Substitutions in a nanobody modelled against Methylobacterium FlaF

The nanobody covered a largely helical surface of the flagellar protein FlaF from Methylobacterium, where nonpolar side chains lay among polar and charged ones. All structures, and all gains, losses and ties described here, were computed rather than measured.

Target sequence: MSYGASAYARVAQTALSPREAEAAVLIKAAGRLQTIQEDWQNQSGALNEALNFNQKVWTIIAGAATAPESQLPIEIKTSIAELSTFVFKRMIDTMIDPKAEKLSALININHQIAAGLRT

Starting nanobody: QVQLVETGGGLVQAGGSLRLSCAASGNILSFIWAGWFRQAPGKQRELVAAIFGDGETKYADSVKGRFTISRDNTKGSVYLQMNSLKPEDTAVYYCAAPIPDVSGDIQQYWGRGTQVTVSS

Structure prediction before any mutation:
Amino acid sequence: MSYGASAYARVAQTALSPREAEAAVLIKAAGRLQTIQEDWQNQSGALNEALNFNQKVWTIIAGAATAPESQLPIEIKTSIAELSTFVFKRMIDTMIDPKAEKLSALININHQIAAGLRT
Amino acid sequence: QVQLVETGGGLVQAGGSLRLSCAASGNILSFIWAGWFRQAPGKQRELVAAIFGDGETKYADSVKGRFTISRDNTKGSVYLQMNSLKPEDTAVYYCAAPIPDVSGDIQQYWGRGTQVTVSS
């Protein structure tokens, strides 16, 4: 009987979840956007690079959540897809018409998702 | 390695029109969005038009009603139709898209650009 080895692999995947790493990069991306928002007059030149970094983070998260091997419930996969679409569209809207207040939703979403990943 | 190639620039009188094209060498199948930036001498690049995978478009206020972004999914090309051109539209125009590389990482690629010059 080898169910013990499978149980250990499942526990290790759960206990050593990569979600802490995902939470950390989400916080880092939010931090870069927040620094720009708080000092817009001096920092808005870095806006597009910070938005591109957040796009890369969300592409990884959405890709992992919707991958065929993902065990997430379909309801959660759908919500992540819809949220990532909002993030990408807000990013582009902010690049095309830069305003500091547009960053608030991106910063807040990243913090909320990161908090959820850490539980 | 994916490269973006912009064509269609040139010299045109104010009020005229140009159509820019952007083609990718390589895997062009998975655009989350594609867009056109421009950069005038001494200024930062600005995004003037974008198109998303679902066909939604966005435009800078300075070009709304005059520029139209579109794509041909069969060819994987992105276009910028520029009408009622003004001297202020003079810039190097770049297309950009977040294109996955062979390892699956997404990168934003830029071409060499195409010069658009609008004479008064």
């Amino acid at each position: 009987m080898s169910y013990g080895a499978s149980a250990y692999a499942r526990v290790a995947q759960t206990a050593l979840s990569p979600r802490e790493a995902e939470a950390a990069v989400l916080i880092k991306a939010a931090g870069r956007l927040q620094t720009i928002q708080e000092d817009w007059q001096n920092q808005s030149g870095a806006l597009n690079e910070a938005l591109n970094f957040n796009q890369k983070v969300w592409t990884i998260i959405a890709g992992a959540a919707t991958a065929p091997e993902s065990q997430l419930p379909i309801e959660i996969k759908t919500s992540i897809a819809e949220l990532s679409t909002f993030v990408f569209k807000r990013m582009i809207d902010t690049m095309i018409d830069p305003k500091a207040e547009k960053l608030s939703a991106l910063i807040n979403i990243n913090h909320q998702i990161a908090a959820g990943l850490r539980t | 390695q994916v490269q973006l190639v912009e064509t269609g620039g040139g010299l045109v009188q104010a009020g005229g029109s140009l159509r820019l094209s952007c083609a990718a060498s390589g895997n062009i199948l998975s655009f989350i969005w594609a867009g056109w930036f421009r950069q005038a001498p001494g200024k930062q690049r600005e995004l003037v038009a974008a198109i998303f995978g679902d066909g939604e478009t966005k435009y800078a206020d300075s070009v709304k009603g005059r520029f139209t972004i579109s794509r041909d999914n069969t060819k994987g090309s992105v276009y910028l139709q520029m009408n009622s051109l003004k001297p202020e539209d003079t810039a190097v125009y770049y297309c950009a898209a977040p294109i996955p590389d062979v390892s699956g990482d997404i990168q934003q690629y830029w071409g060499r650009g195409t010069q658009v010059t609008v004479s008064s």

Residues were numbered sequentially along each chain, not by an antibody scheme. Each variant was built on and compared with the best design so far, initially the starting nanobody. All substitutions were in the binder.

F52I, in CDR2, was predicted to weaken binding greatly. The phenylalanine had rested against K89 and I92 of the target, whereas the isoleucine variant could not be placed reliably. A flat ring may have covered the lysine's hydrocarbon stem and the adjacent isoleucine better than a short, branched side chain could.

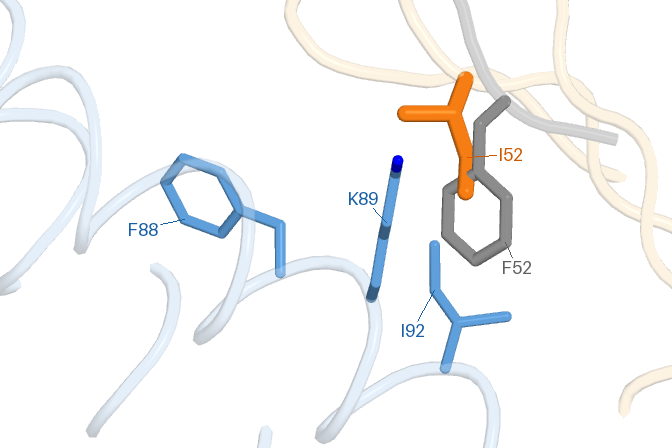
F52I beside target F88, K89 and I92, with the old side chain gray, the new one orange and target residues blue. Only one of the repeated predictions is pictured each time, with dashes for its possible hydrogen bonds; the text goes by what most predictions agree on, which may be fewer bonds.

F52L also came out far behind in the prediction. Leucine still touched target K89 and I92, so the contacts alone did not explain the loss. The size and shape of the side chain probably mattered as well as its nonpolar character.

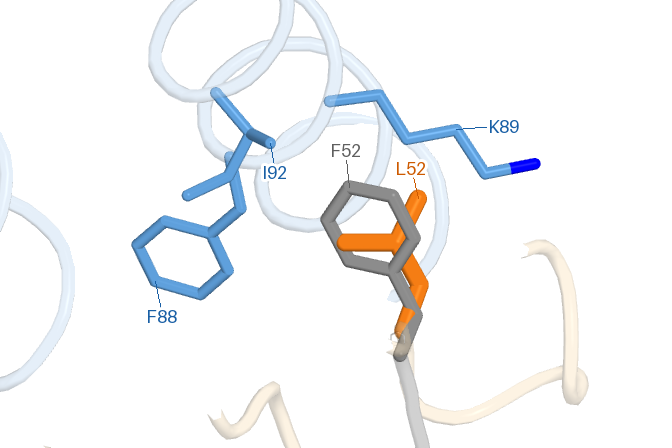
F52L with target F88, K89 and I92.

I32P, in CDR1, left predicted binding about the same and was not kept. Proline lay against target F88 just as isoleucine had, suggesting that a compact nonpolar ring could provide this contact equally well.

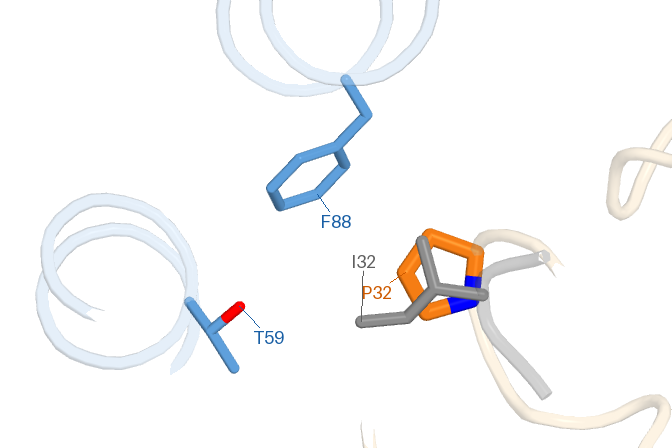
I32P near target T59 and F88.

At the next CDR1 position, W33L was predicted to weaken binding sharply. Tryptophan had formed a hydrogen bond with target Q55 while lying against M91 and I92. Leucine has neither the hydrogen-bond donor nor the broad ring, which may be why the model found no dependable arrangement for the complex.

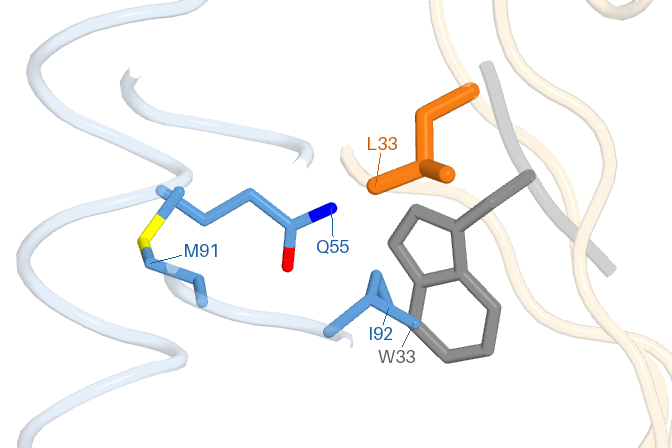
W33L with target Q55, M91 and I92.

A variant combining I32Y, Y59L in CDR2 and Q108T in CDR3 fell far behind in the prediction. In the binder, I32 had contacted target F88, Y59 had grazed target I96, and Q108 had hydrogen-bonded to target N52. The variant's position on FlaF was uncertain, and the loss could not be assigned to any one substitution.

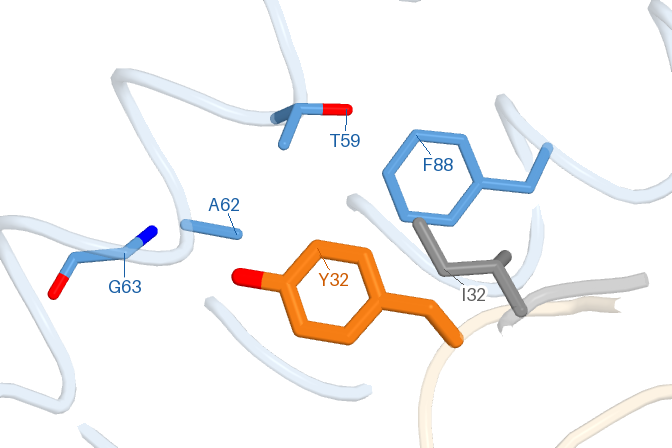
I32Y among target T59, A62, G63 and F88.

Together, I32M, K58R in CDR2 and G104H in CDR3 were predicted to strengthen binding. The binder shifted, and its M32 reached target A62 as well as F88. Where K58 had simply lain against target D93, the arginine formed a salt bridge with it and also touched I92 and I96. Position 104 made no lasting contact before or after.

Elsewhere, binder A50 met target I92 and binder P98 met target T59, while W33 lost its hydrogen bond to target Q55 and framework residue L47 left target M95. Arginine's long stem and charged tip plausibly suited an acid flanked by isoleucines, although its contribution was not isolated. All three substitutions were carried forward.

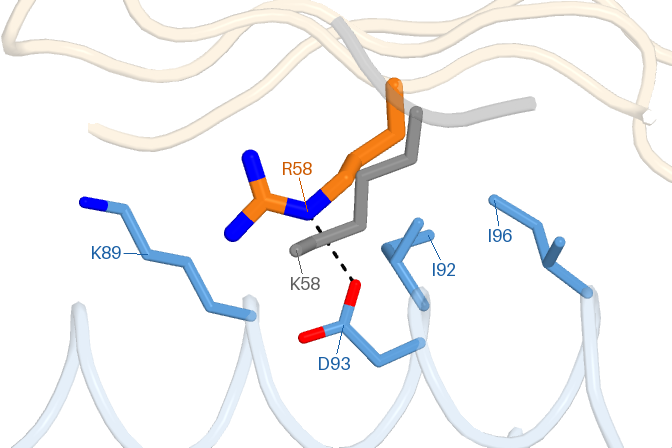
K58R with target K89, I92, D93 and I96.

The combination of F52D, R58K and Q108E was predicted to weaken binding severely, and no reliable binding geometry emerged. It put a carboxylate where the ring had met target F88, K89 and I92, shortened the residue paired with target D93, and charged the partner of target N52. The earlier losses at binder position 52 made F52D a plausible but unproven cause.

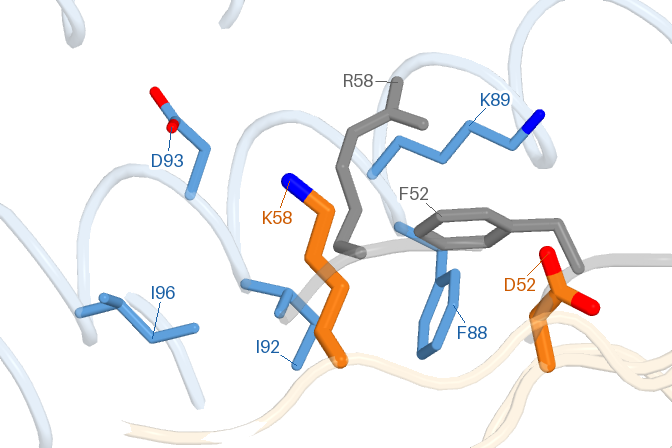
R58K and F52D with target F88, K89, I92, D93 and I96.

D54E, in CDR2, came out level in the prediction and was not adopted. The longer glutamate kept the negative charge but lost the salt bridge to target K89. Binder M32 and I106 gained contacts with target S84 and V25, respectively. Either these compensated or this particular salt bridge was dispensable.

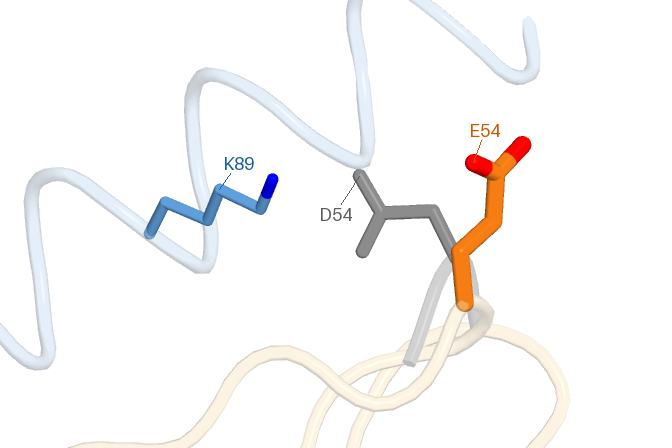
D54E near target K89.

With M32E, F52M and R58Y, the design came out far behind in the prediction. These substitutions placed a charge where methionine had met target A62 and F88, removed the ring beside target K89 and I92, and took away the positive partner of target D93. Any of them could have contributed, and the complex was too uncertain to show new contacts.

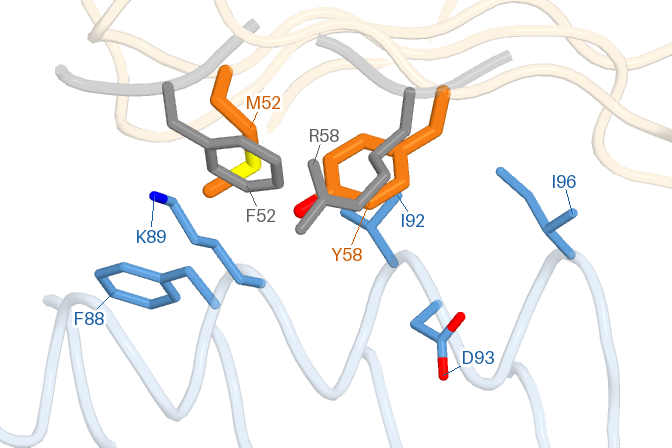
R58Y and F52M with target F88, K89, I92, D93 and I96.

P100R, in CDR3, was predicted to strengthen binding and gave the new best design so far. Proline had only brushed target T59, and arginine made similarly faint contact with the target's loop residues A67 and P68. The binder moved, however, so that its W33 hydrogen-bonded to target T59 and its I106 met target G63, although R58 came close to the like-charged target K89. The gain may have come from freeing CDR3 of a rigid proline more than from the arginine itself.

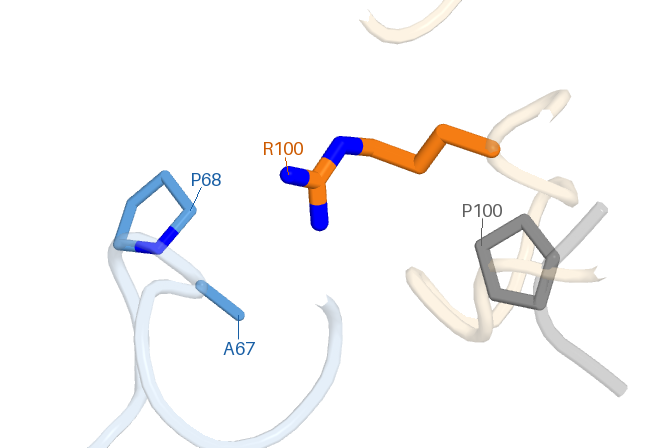
P100R near target A67 and P68, with the old binder laid onto the new pose.

A50P, in CDR2, caused a large drop in predicted binding. Proline kept alanine's contact with target I92, but binder R58 lost its own contact there, and W33 lost its hydrogen bond to target T59. New hydrogen bonds, from binder R100 to the backbone of target G63 and from binder Q108 to target Q55, did not make up the difference. Proline may have strained the backbone leading to F52.

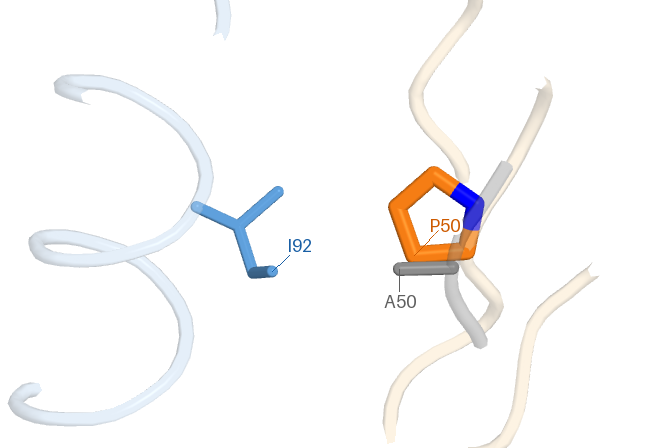
A50P beside target I92.

R58G was predicted to weaken binding by a wide margin. Removing the side chain ended the close approach to target K89, but also eliminated the salt bridge with D93 and the packing against I92, leaving only a marginal touch on I96. Binder M32 also left target A62. The arginine's favorable contacts apparently outweighed any repulsion, though glycine may also have loosened the backbone.

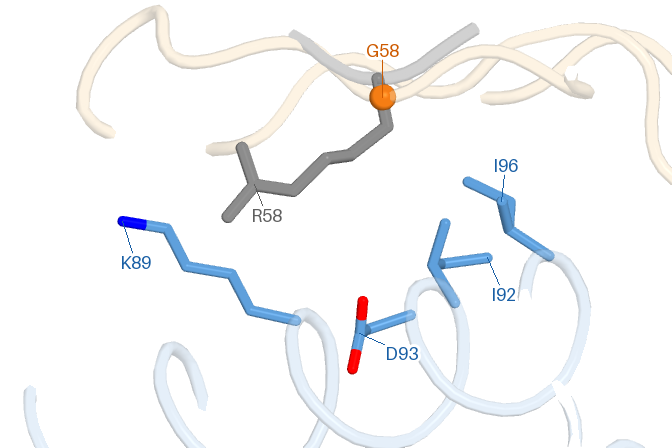
R58G with target K89, I92, D93 and I96.

D54V came out behind in the prediction. Valine made no persistent contact in place of the salt bridge to target K89, and binder W33 lost its hydrogen bond to target T59. Because glutamate had lost the same salt bridge without penalty, the cost more likely reflected the missing negative charge or a poor fit of branched valine in this loop.

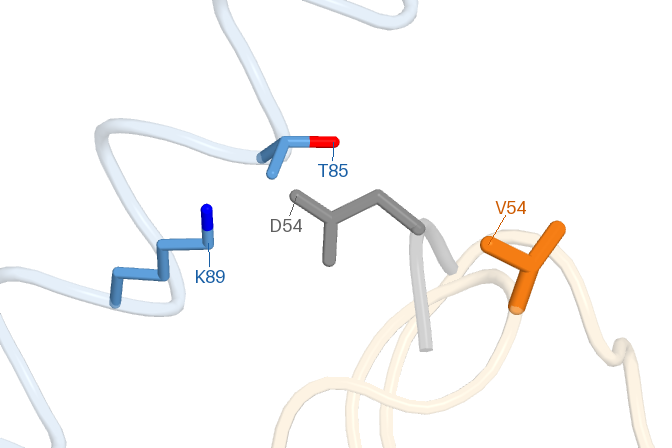
D54V near target T85 and K89.

Reversing a charge with R100D made no appreciable difference to predicted binding, and arginine was retained. Aspartate gave up the light contact with target A67 and P68 and made no stable replacement. This supported the inference that the earlier gain owed more to removing proline than to adding a positive charge.

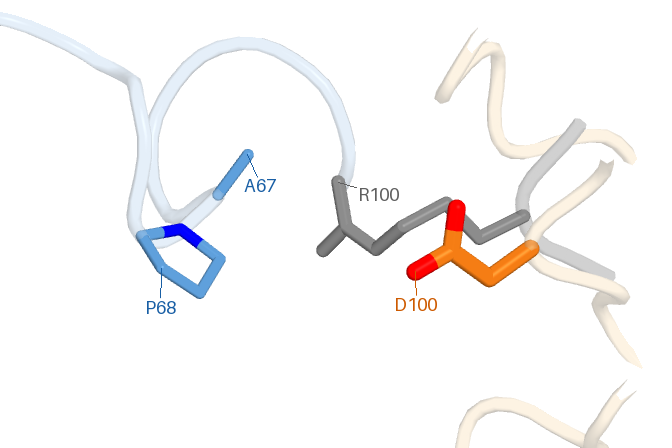
R100D near target A67 and P68.

E56A and Y59Q in CDR2, together with P98F in CDR3, were predicted to weaken binding. Alanine lost the glutamate's packing and salt bridge with target K89, while glutamine skimmed target I96 as tyrosine had. In a shifted pose, F98 lay against target Q55 and F88 instead of T59, and binder M32 left target T59 and A62. The lost salt bridge was a possible cause, but the substitutions were not tested separately.

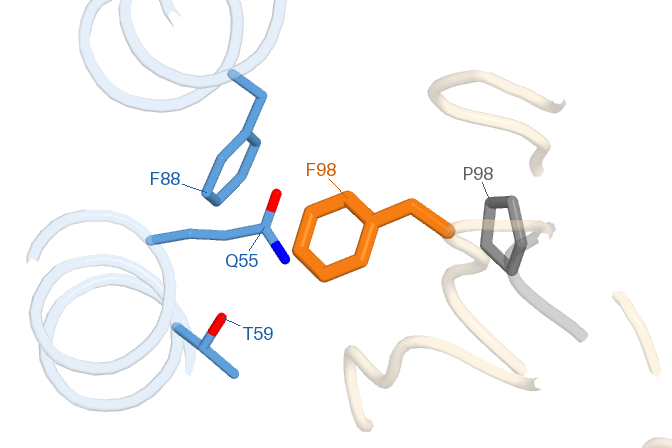
P98F with target Q55, T59 and F88, with the old binder laid onto the new pose.

F52Y finished far behind in the prediction. Tyrosine retained the contacts with target F88, K89 and I92, but binder W33 lost its hydrogen bond to target T59 and binder Q108 left target K56. The added hydroxyl may have been hard to accommodate. Taken with the isoleucine and leucine variants, this suggested a close fit to phenylalanine itself.

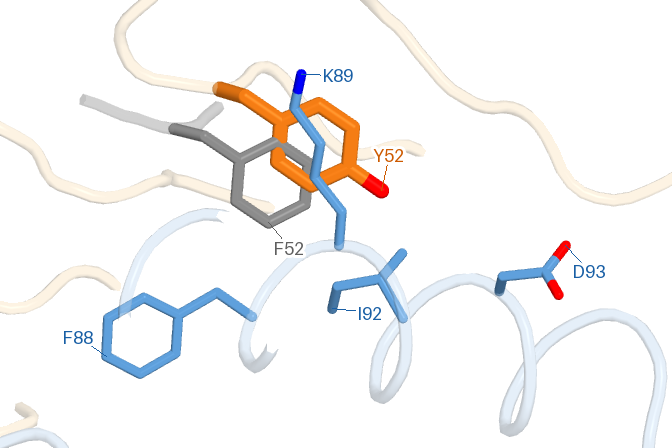
F52Y with target F88, K89, I92 and D93.

P98L was predicted to strengthen binding and was carried forward. Proline had contacted target T59, whereas leucine spanned Q55, T59 and F88. As the binder shifted, W33 regained its hydrogen bond to target Q55 and its contact with I92, and R58 met target I96, although M32 left target T59 and A62. Leucine probably filled the space between the target helices more fully. Phenylalanine here had not reached T59, but its accompanying substitutions prevented a direct comparison.

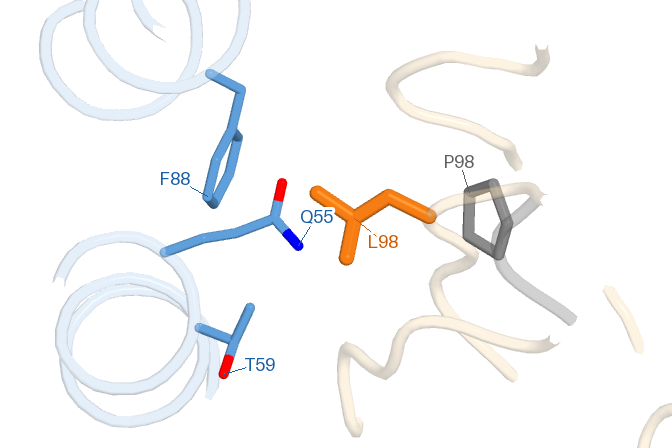
P98L with target Q55, T59 and F88, with the old binder laid onto the new pose.

H104W had a roughly neutral effect on predicted binding, so histidine stayed. By this stage, binder H104 lay against target A67 and P68, and tryptophan did the same. The larger ring apparently found little more to cover on this loop.

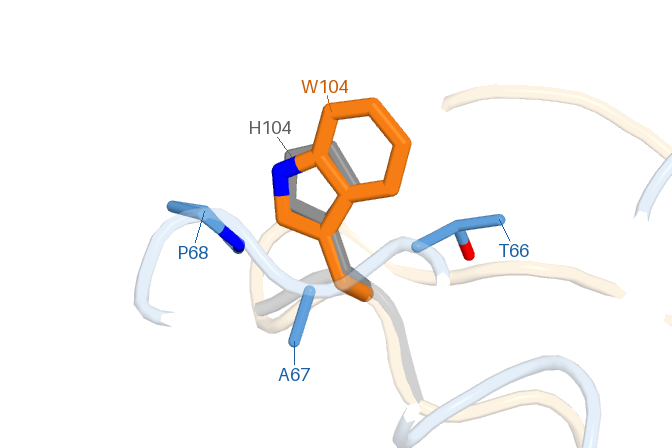
H104W with target T66, A67 and P68.

The best design overall carried I32M, K58R, P98L, P100R and G104H. It came out far ahead of the starting nanobody in the prediction, and its interface was modelled with confidence.

Final nanobody: QVQLVETGGGLVQAGGSLRLSCAASGNILSFMWAGWFRQAPGKQRELVAAIFGDGETRYADSVKGRFTISRDNTKGSVYLQMNSLKPEDTAVYYCAALIRDVSHDIQQYWGRGTQVTVSS

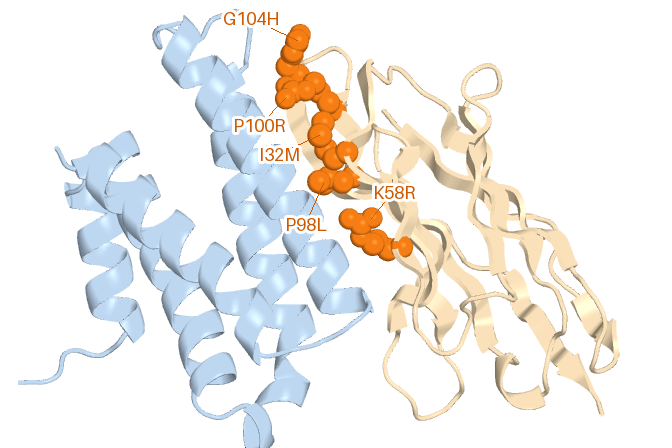
The final complex, with the target pale blue, the binder pale orange and side chains that differ from the start shown as orange spheres.

The predictions favored a binder that covered the target's F88, I92 and I96 with well-fitted nonpolar groups and met the neighboring charges with opposite ones. In the binder, this meant phenylalanine at 52 against target K89 and I92, tryptophan at 33 to touch target I92 and hydrogen-bond to Q55, and leucine at 98 across target Q55, T59 and F88. Arginine at 58 paired with target D93, and acidic residues at 54 and 56 faced target K89. Framework residues F37 and L47 and the CDR3 residue I106 supplied further nonpolar contact, though they were never varied.

Binder positions 32, 100 and 104 were more permissive, with nonpolar residues favored at 32, either charge accepted at 100, and either histidine or tryptophan at 104. The predictions argued against replacing F52 even with close relatives, reducing W33 to leucine or R58 to glycine, placing valine at 54, and having proline at 50, 98 or 100.